The starting design is a 94-residue minibinder that lays its second and third helices against a DUF2513 domain-containing protein from Rhodobacterales. All structures and binding changes described here are computed predictions, not experimental observations.

Target sequence: MKRDDDYIRRMLLALELADDPYLAASQETNSMSASEVKKNYHIALLCDAGFMKRHSETRFRMTNQGHDYVLSIEDDGVWDQTKKSAAQVGGVALGLMKDIALGYVKQKLVGLGIPVE

Starting binder: DFRERLDKIVEKYPDPDIMIQILADQIRRIREEGEEEEEEGGSEEVKREVLDKIIKLIKKFLKVTSDPEAKKEIKRLLEEVKSIREEVEEEISS

The two are predicted to dock like this:
């Protein structure tokens, strides 16, 4: 199963909408649905990247690094540009996705006349 | 009884997108918190408050969802929860 960066973005954005900060992993069984397998896999990838952390046996929370990533990719235009840049080289690590997105956020701020270094 | 109806509504969705999965998990959490308050002496007012929290949450998800299929599923869920909310309001008024 390949990493789905749009899926990750939707997952992280959704987690910020609710008052409960935890995402429940599905039980590991032989009868897991395709969506349950995909969710657990991406939770694992986000933990590996330091964007999520296990809270309990089945509950995971976003780390501050994960929140910073969400902030960088929240704008649809920034997200579009970030994806296009990563695709030119066949995909990149999640940490580099964040760095690319921050670059486009800075460009947008400059275009609005907001000083950035 | 409305707890079983709410469970059936959430269970209707086939293999859902992550937005729906998270929304469903959050709805279950709000319902579980409401069940704890009911045990501590709340009843019809707690049911209304639970449903209002759930409706507010669904509306938040609907505003940020751009995928047409997910948006359609979230709209269906919203209308079903609103129907349950109307039933609870009629019970309070009777």

Target residues are always marked as such; all others are the binder's. From helix 2, I18, M19 and I22 cover a patch around target R10, M11 and A14, while L57, F61 and V64 of helix 3 settle around target L17 and A18. At the edges, D15 hydrogen-bonds to target S33 and S35, D17 pairs with target R10, and Q26 and R29 engage target D20. This design is the current lead until a mutant surpasses it.

Problem: Is the P16E/D25S/F61Q mutant at least as good as the current lead?

Solution: No, its predicted binding falls short. F61 lies against target A14 and L17, whereas polar Q61 keeps only the leucine contact. Positions 16 and 25 hardly engage the target before or after, so lost hydrophobic coverage is the likeliest cause.

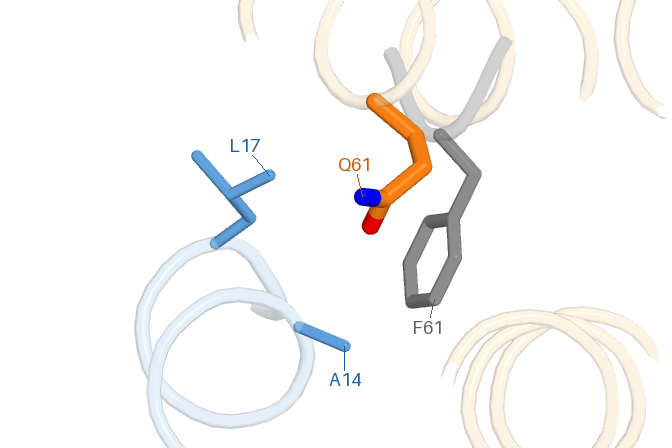
F61Q beside target A14 and L17, with the old side chain gray, the new one orange and target residues blue. Dashes in these pictures mark polar contacts in a single prediction; the text follows the consensus of the predictions, so the two can differ.

Problem: What would you expect from D15S/D25S?

Solution: Expect roughly unchanged binding. Serine gives up the hydrogen bonds from loop residue D15 to target S33 and S35, and position 25 loses only glancing contacts. Neither aspartate seems essential, perhaps because water can replace exposed polar partners.

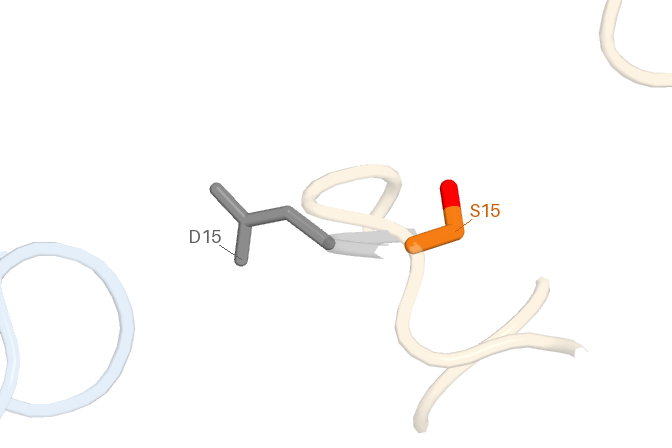
D15S, with the old binder superimposed on the new pose.

Problem: Does Q26F/F61D hurt or help binding?

Solution: It hurts predicted binding badly, leaving no reliable placement on the target. Phenylalanine cannot reproduce Q26's hydrogen bond to the backbone of target D20, and aspartate would bring a charge against nonpolar target A14 and L17. Either could be responsible.

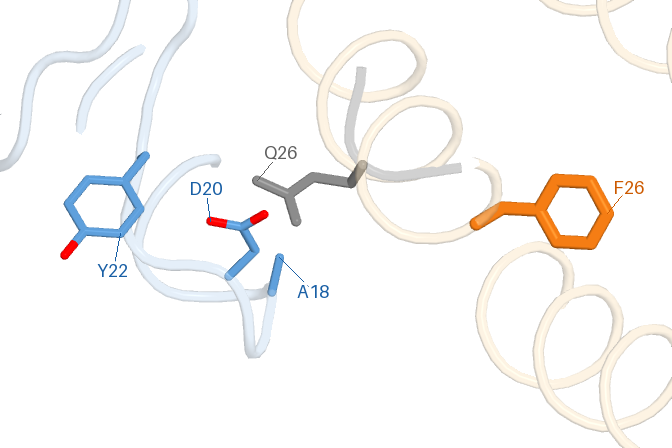
Q26F overlaid on the earlier pose, near target A18, D20 and Y22.

Problem: Does binding survive I22W/L57M intact?

Solution: No, it is predicted to weaken greatly, and the bound arrangement is uncertain. I22 fits among target M11, A14, L15 and L23, where tryptophan is probably too bulky. L57M, beside target A18, may also contribute.

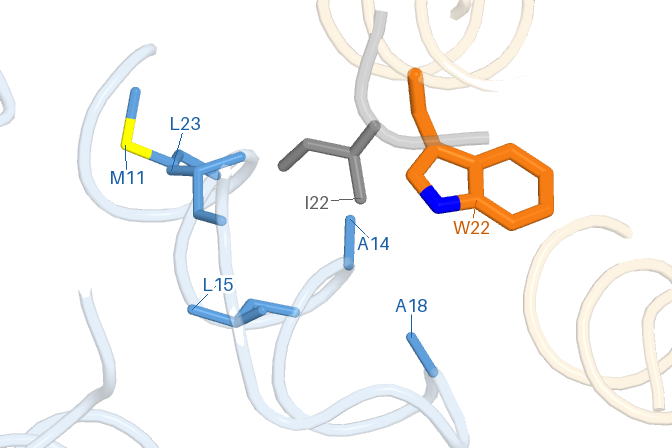
I22W among target M11, A14, L15, A18 and L23.

Problem: Is M19Q/Q26V a poorer binder than the current lead?

Solution: Yes, far poorer in the prediction, with no dependable complex to inspect. Glutamine makes the contact with target R10 and A14 more polar, while valine cannot hydrogen-bond to target D20 through its side chain and suits a helix less well.

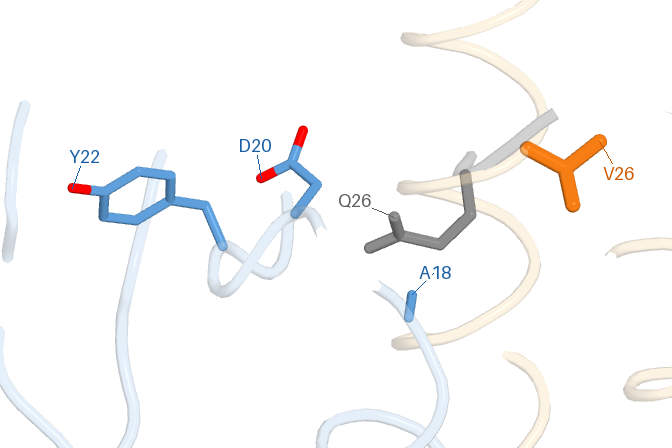
Q26V overlaid on the earlier pose, near target A18, D20 and Y22.

Problem: You need a binder that at least matches the current lead. Does M19E/Q26N clear that bar?

Solution: Yes, and its predicted binding surpasses it. E19 gives up methionine's contact with target A14 but adds a salt bridge to target R10. The shorter N26 leaves target A18 yet keeps the bond to the backbone of target D20. P16 and K60 also gain hydrogen bonds. Charge pairing plausibly helps, and both mutations enter the current lead.

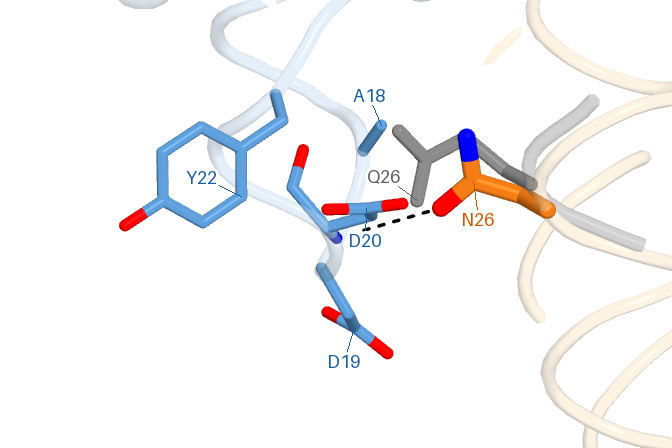
Q26N beside target A18, D19, D20 and Y22.

Problem: What should happen with I22A/R29V/S66H?

Solution: Expect much weaker binding, with no trustworthy placement. Alanine would underfill the space by target A14 and L23, and valine cannot keep R29's salt bridge to target D20. Loop residue S66 has no stable contact to lose, though its mutation cannot be cleared of blame.

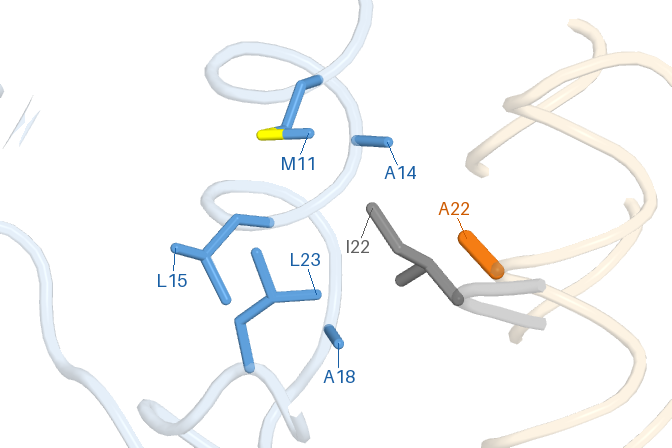
I22A among target M11, A14, L15, A18 and L23.

Problem: Does P16V/D17E/I22L help or hurt?

Solution: It hurts severely in the prediction, and the binder's position is unresolved. The mutations could disturb P16's backbone bond to target S35, D17's salt bridge to target R10 and I22's fit against target A14 and L23. Replacing proline may also loosen the loop.

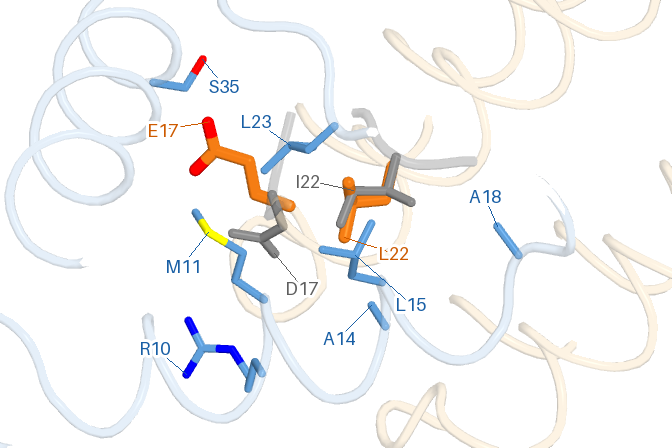
I22L and D17E, with target residues including R10, A14, L23 and S35.

Problem: Does binding come through D17G/I18L/I22L intact?

Solution: No, computed binding weakens. Glycine loses the salt bridge to target R10, and L18 no longer reaches target K39. L22 still meets target A14 and L23, suggesting that leucine there need not dislodge the binder.

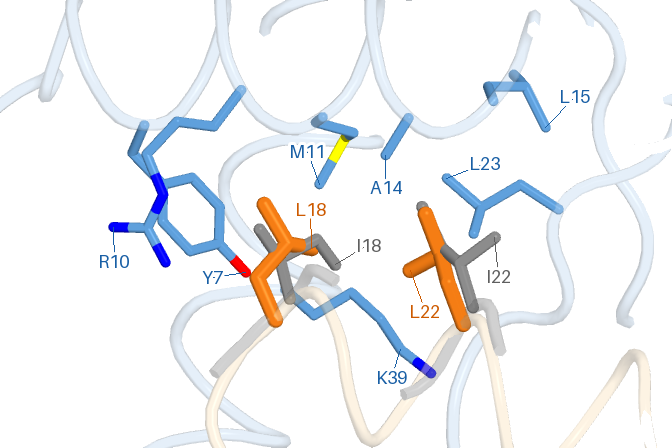
I18L and I22L, with target residues including Y7, A14, L23 and K39.

Problem: Is D25Q/K60R/V64L a poorer binder than the current lead?

Solution: No, it is predicted to be better. D25 only brushes target A24, but the longer, neutral Q25 hydrogen-bonds to target D20 and the backbone of target Y22 and A24, and rests against target L23. R60 keeps lysine's bond to the backbone of target L17 and adds a salt bridge to target D19. L64, like valine, contacts target L17. The richer polar network probably helps, and all three mutations are carried forward.

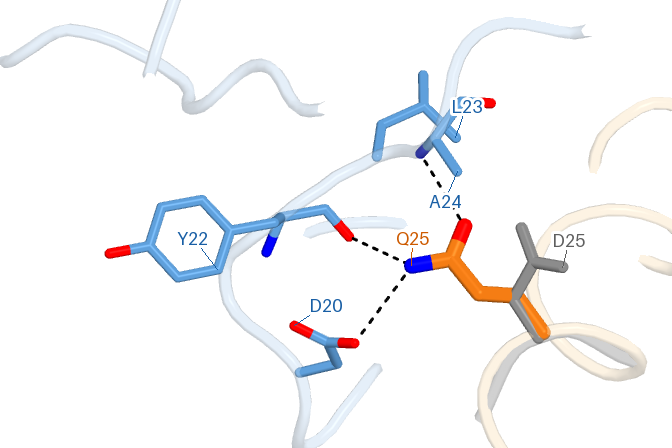
D25Q beside target D20, Y22, L23 and A24.

Problem: Does E19M/L64M at least equal the current lead?

Solution: No, its modelled binding falls short. M19 regains target A14 but loses the salt bridge to target R10, as does loop residue D67. M64 still touches target L17, so the result points to a preference for an acid at 19.

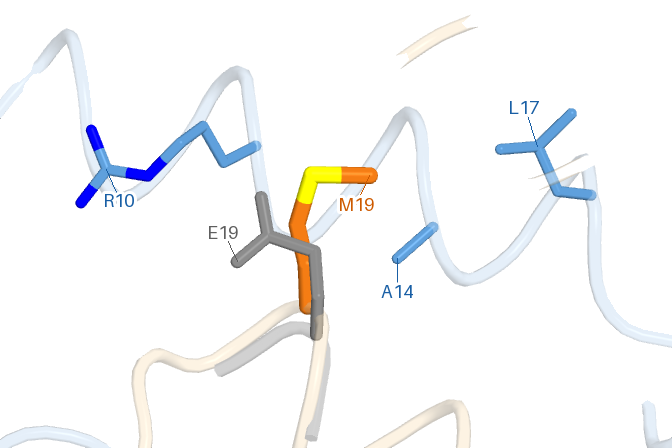
E19M beside target R10, A14 and L17.

Problem: What would you expect of N26L/F61M?

Solution: Expect far weaker binding. L26 trades hydrogen bonds to the backbone of target D19 and D20 for contact with target A18, which position 61 loses. Q25 and R60 also shed polar contacts. Nonpolar packing seems a poor substitute along this target loop.

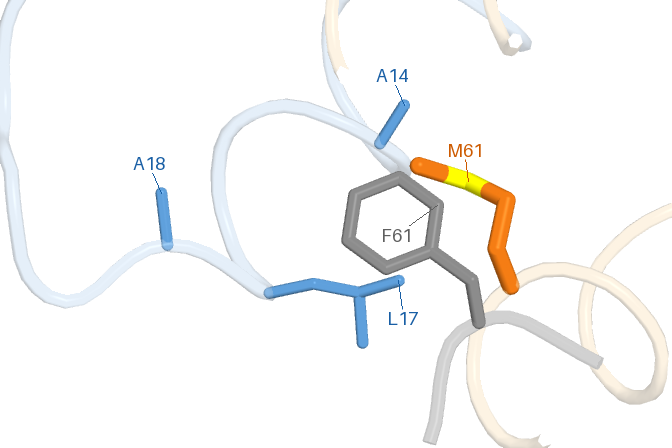
F61M beside target A14, L17 and A18.

Problem: Is P14L/S66D a help or a hindrance?

Solution: A large hindrance to predicted binding. S66 only skims target D76, but D66 puts a like charge near it, and neighboring D67 loses its salt bridge to target R10. Position 14 gives up just a faint touch on target S33, so repulsion is the likelier explanation.

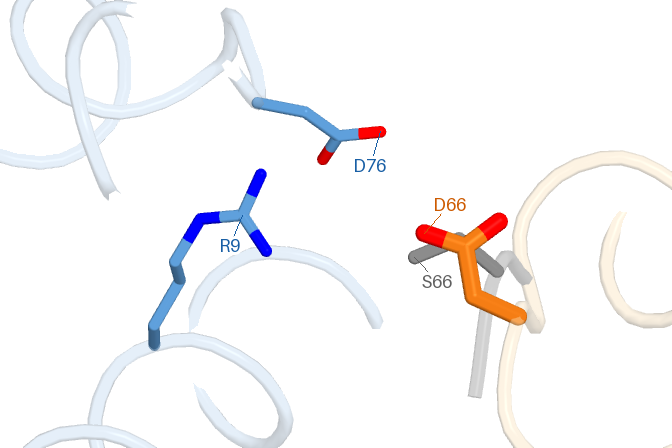
S66D near target R9 and D76.

Problem: Does binding survive F61I/T65N?

Solution: Yes, it is predicted to stay about level, and the current lead stands. I61 loses target A18 but still covers target A14 and L17, so an aromatic ring appears optional. Loop position 65 exchanges one marginal contact for another.

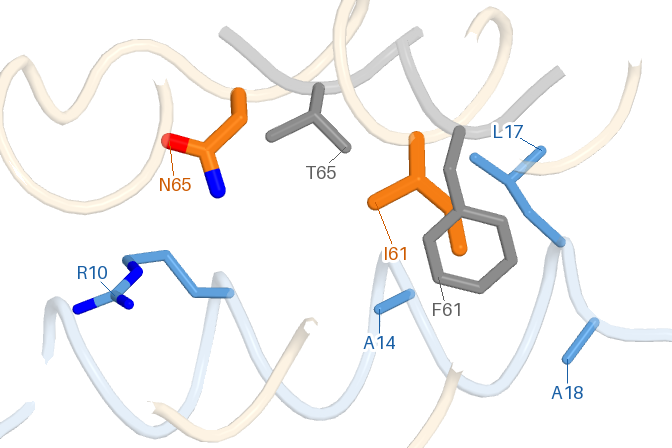
F61I and T65N near target R10, A14, L17 and A18.

Problem: Does I18L/K75E bind more poorly than the current lead?

Solution: Yes, much more poorly by prediction. L18 again loses target K39, and I22 slips from target A14 and L15. Isoleucine's branching may suit this patch better. Position 75, in helix 4, makes no lasting contact, but its charge reversal could matter too.

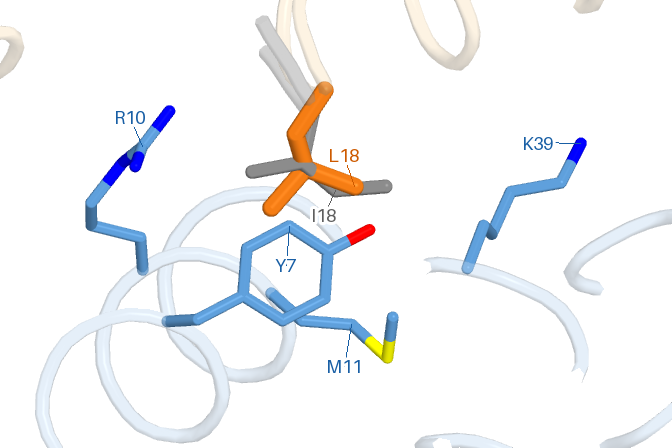
I18L among target Y7, R10, M11 and K39.

Problem: Does P14N/L57M meet the standard of the current lead?

Solution: Yes, its predicted binding roughly matches it, so neither mutation is kept. Position 14 loses a slight touch on target S33, and M57 only grazes target D19. Both positions appear peripheral.

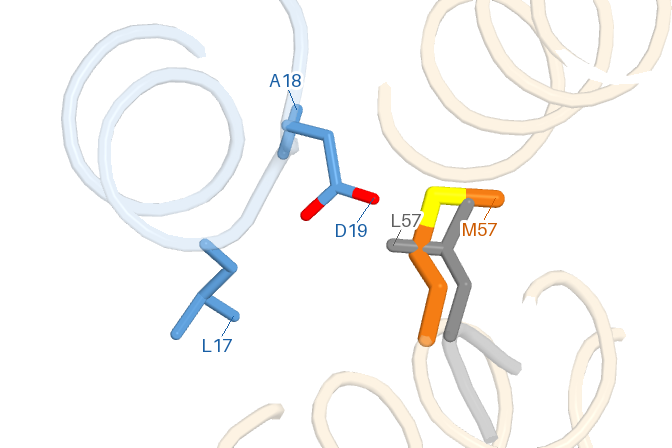
L57M near target L17, A18 and D19.

Problem: What would D15E/S66K do to binding?

Solution: Expect stronger binding. The longer E15 keeps the hydrogen bonds to target S35 and adds packing and a backbone bond with target A34. Where serine scarcely made contact, K66 forms a salt bridge with target D76, bonds to the backbone of target E74 and lies against target L13. These gains apparently outweigh the nearby positive charge of target R9, and both mutations join the current lead.

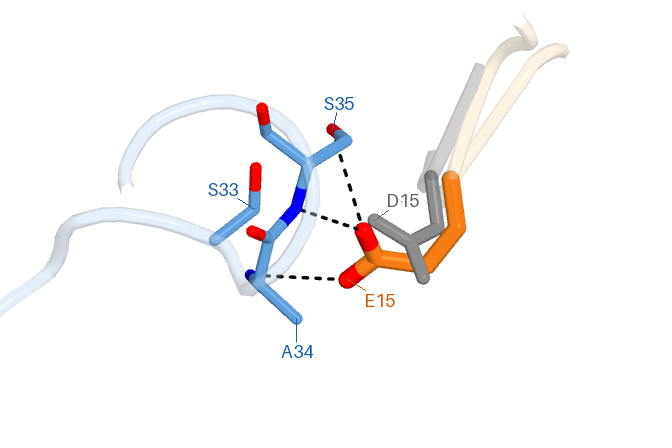
D15E beside target S33, A34 and S35.

Problem: Does E33R/K53R hurt or help?

Solution: It sharply hurts predicted binding. Neither original residue holds the target, and R53 in helix 3 even gains a salt bridge to target D19, while R33 in helix 2 stays unengaged. E15 and Q25 lose some packing, but the contacts do not explain so large a drop.

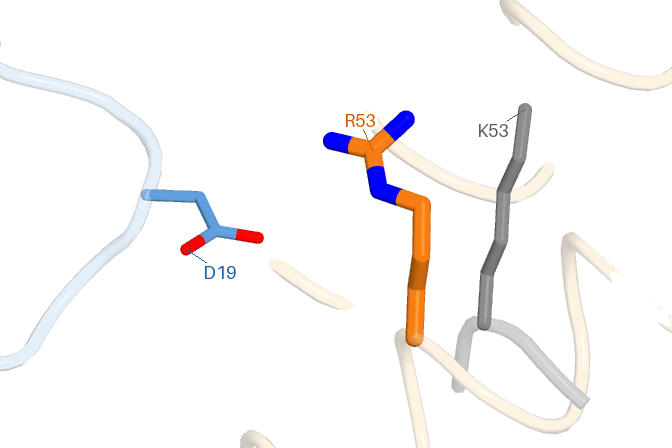
K53R beside target D19.

Problem: Does binding remain intact after E19R/Q25A?

Solution: No, it is computed to weaken greatly. R19 confronts target R10 with a like charge, and both the E19 and D17 salt bridges disappear. Alanine erases Q25's network around target D20, Y22 and A24. Both changes probably cost something.

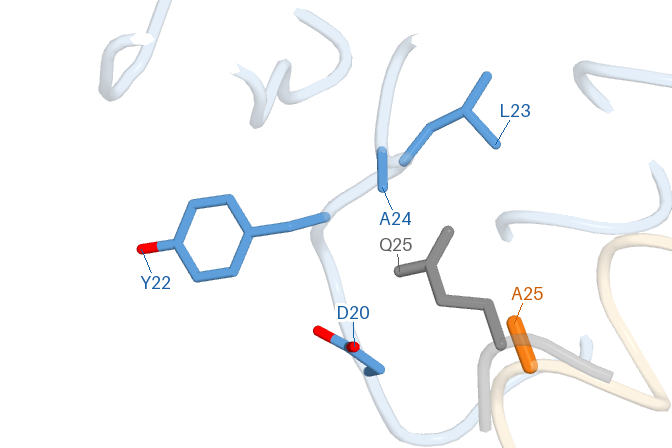
Q25A beside target D20, Y22, L23 and A24.

The best design overall carries D15E/M19E/D25Q/Q26N/K60R/V64L/S66K and is predicted to bind far better than the start.

Final binder: DFRERLDKIVEKYPEPDIEIQILAQNIRRIREEGEEEEEEGGSEEVKREVLDKIIKLIKRFLKLTKDPEAKKEIKRLLEEVKSIREEVEEEISS

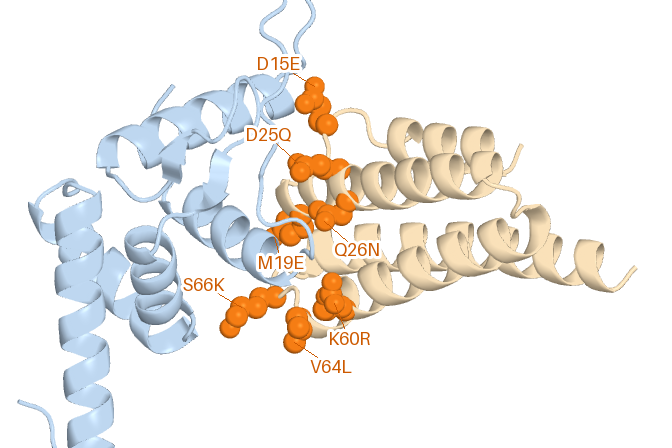
The final complex, with the target pale blue, the binder pale orange and side chains that differ from the start as orange spheres.

The predictions favor a closely fitted hydrophobic center: isoleucine at 18 against target Y7, M11 and K39, isoleucine at 22 against target A14, L15 and L23, and nonpolar residues over target L17, with phenylalanine or isoleucine at 61 and leucine at 64.

Around it, they favor complementary polar groups. Acids at 17, 19 and 67 surround target R10, while R29, R60 and K66 pair with target D20, D19 and D76, respectively. E15, Q25 and N26 hydrogen-bond to the backbone of the target's loops.

They argue against very large or small residues at 22, leucine at 18, polar residues at 61, nonpolar ones at 26, a base at 19 and an acid at 66. Because mutations came in groups, each single-position preference is an inference, and an extra salt bridge alone does not guarantee better predicted binding.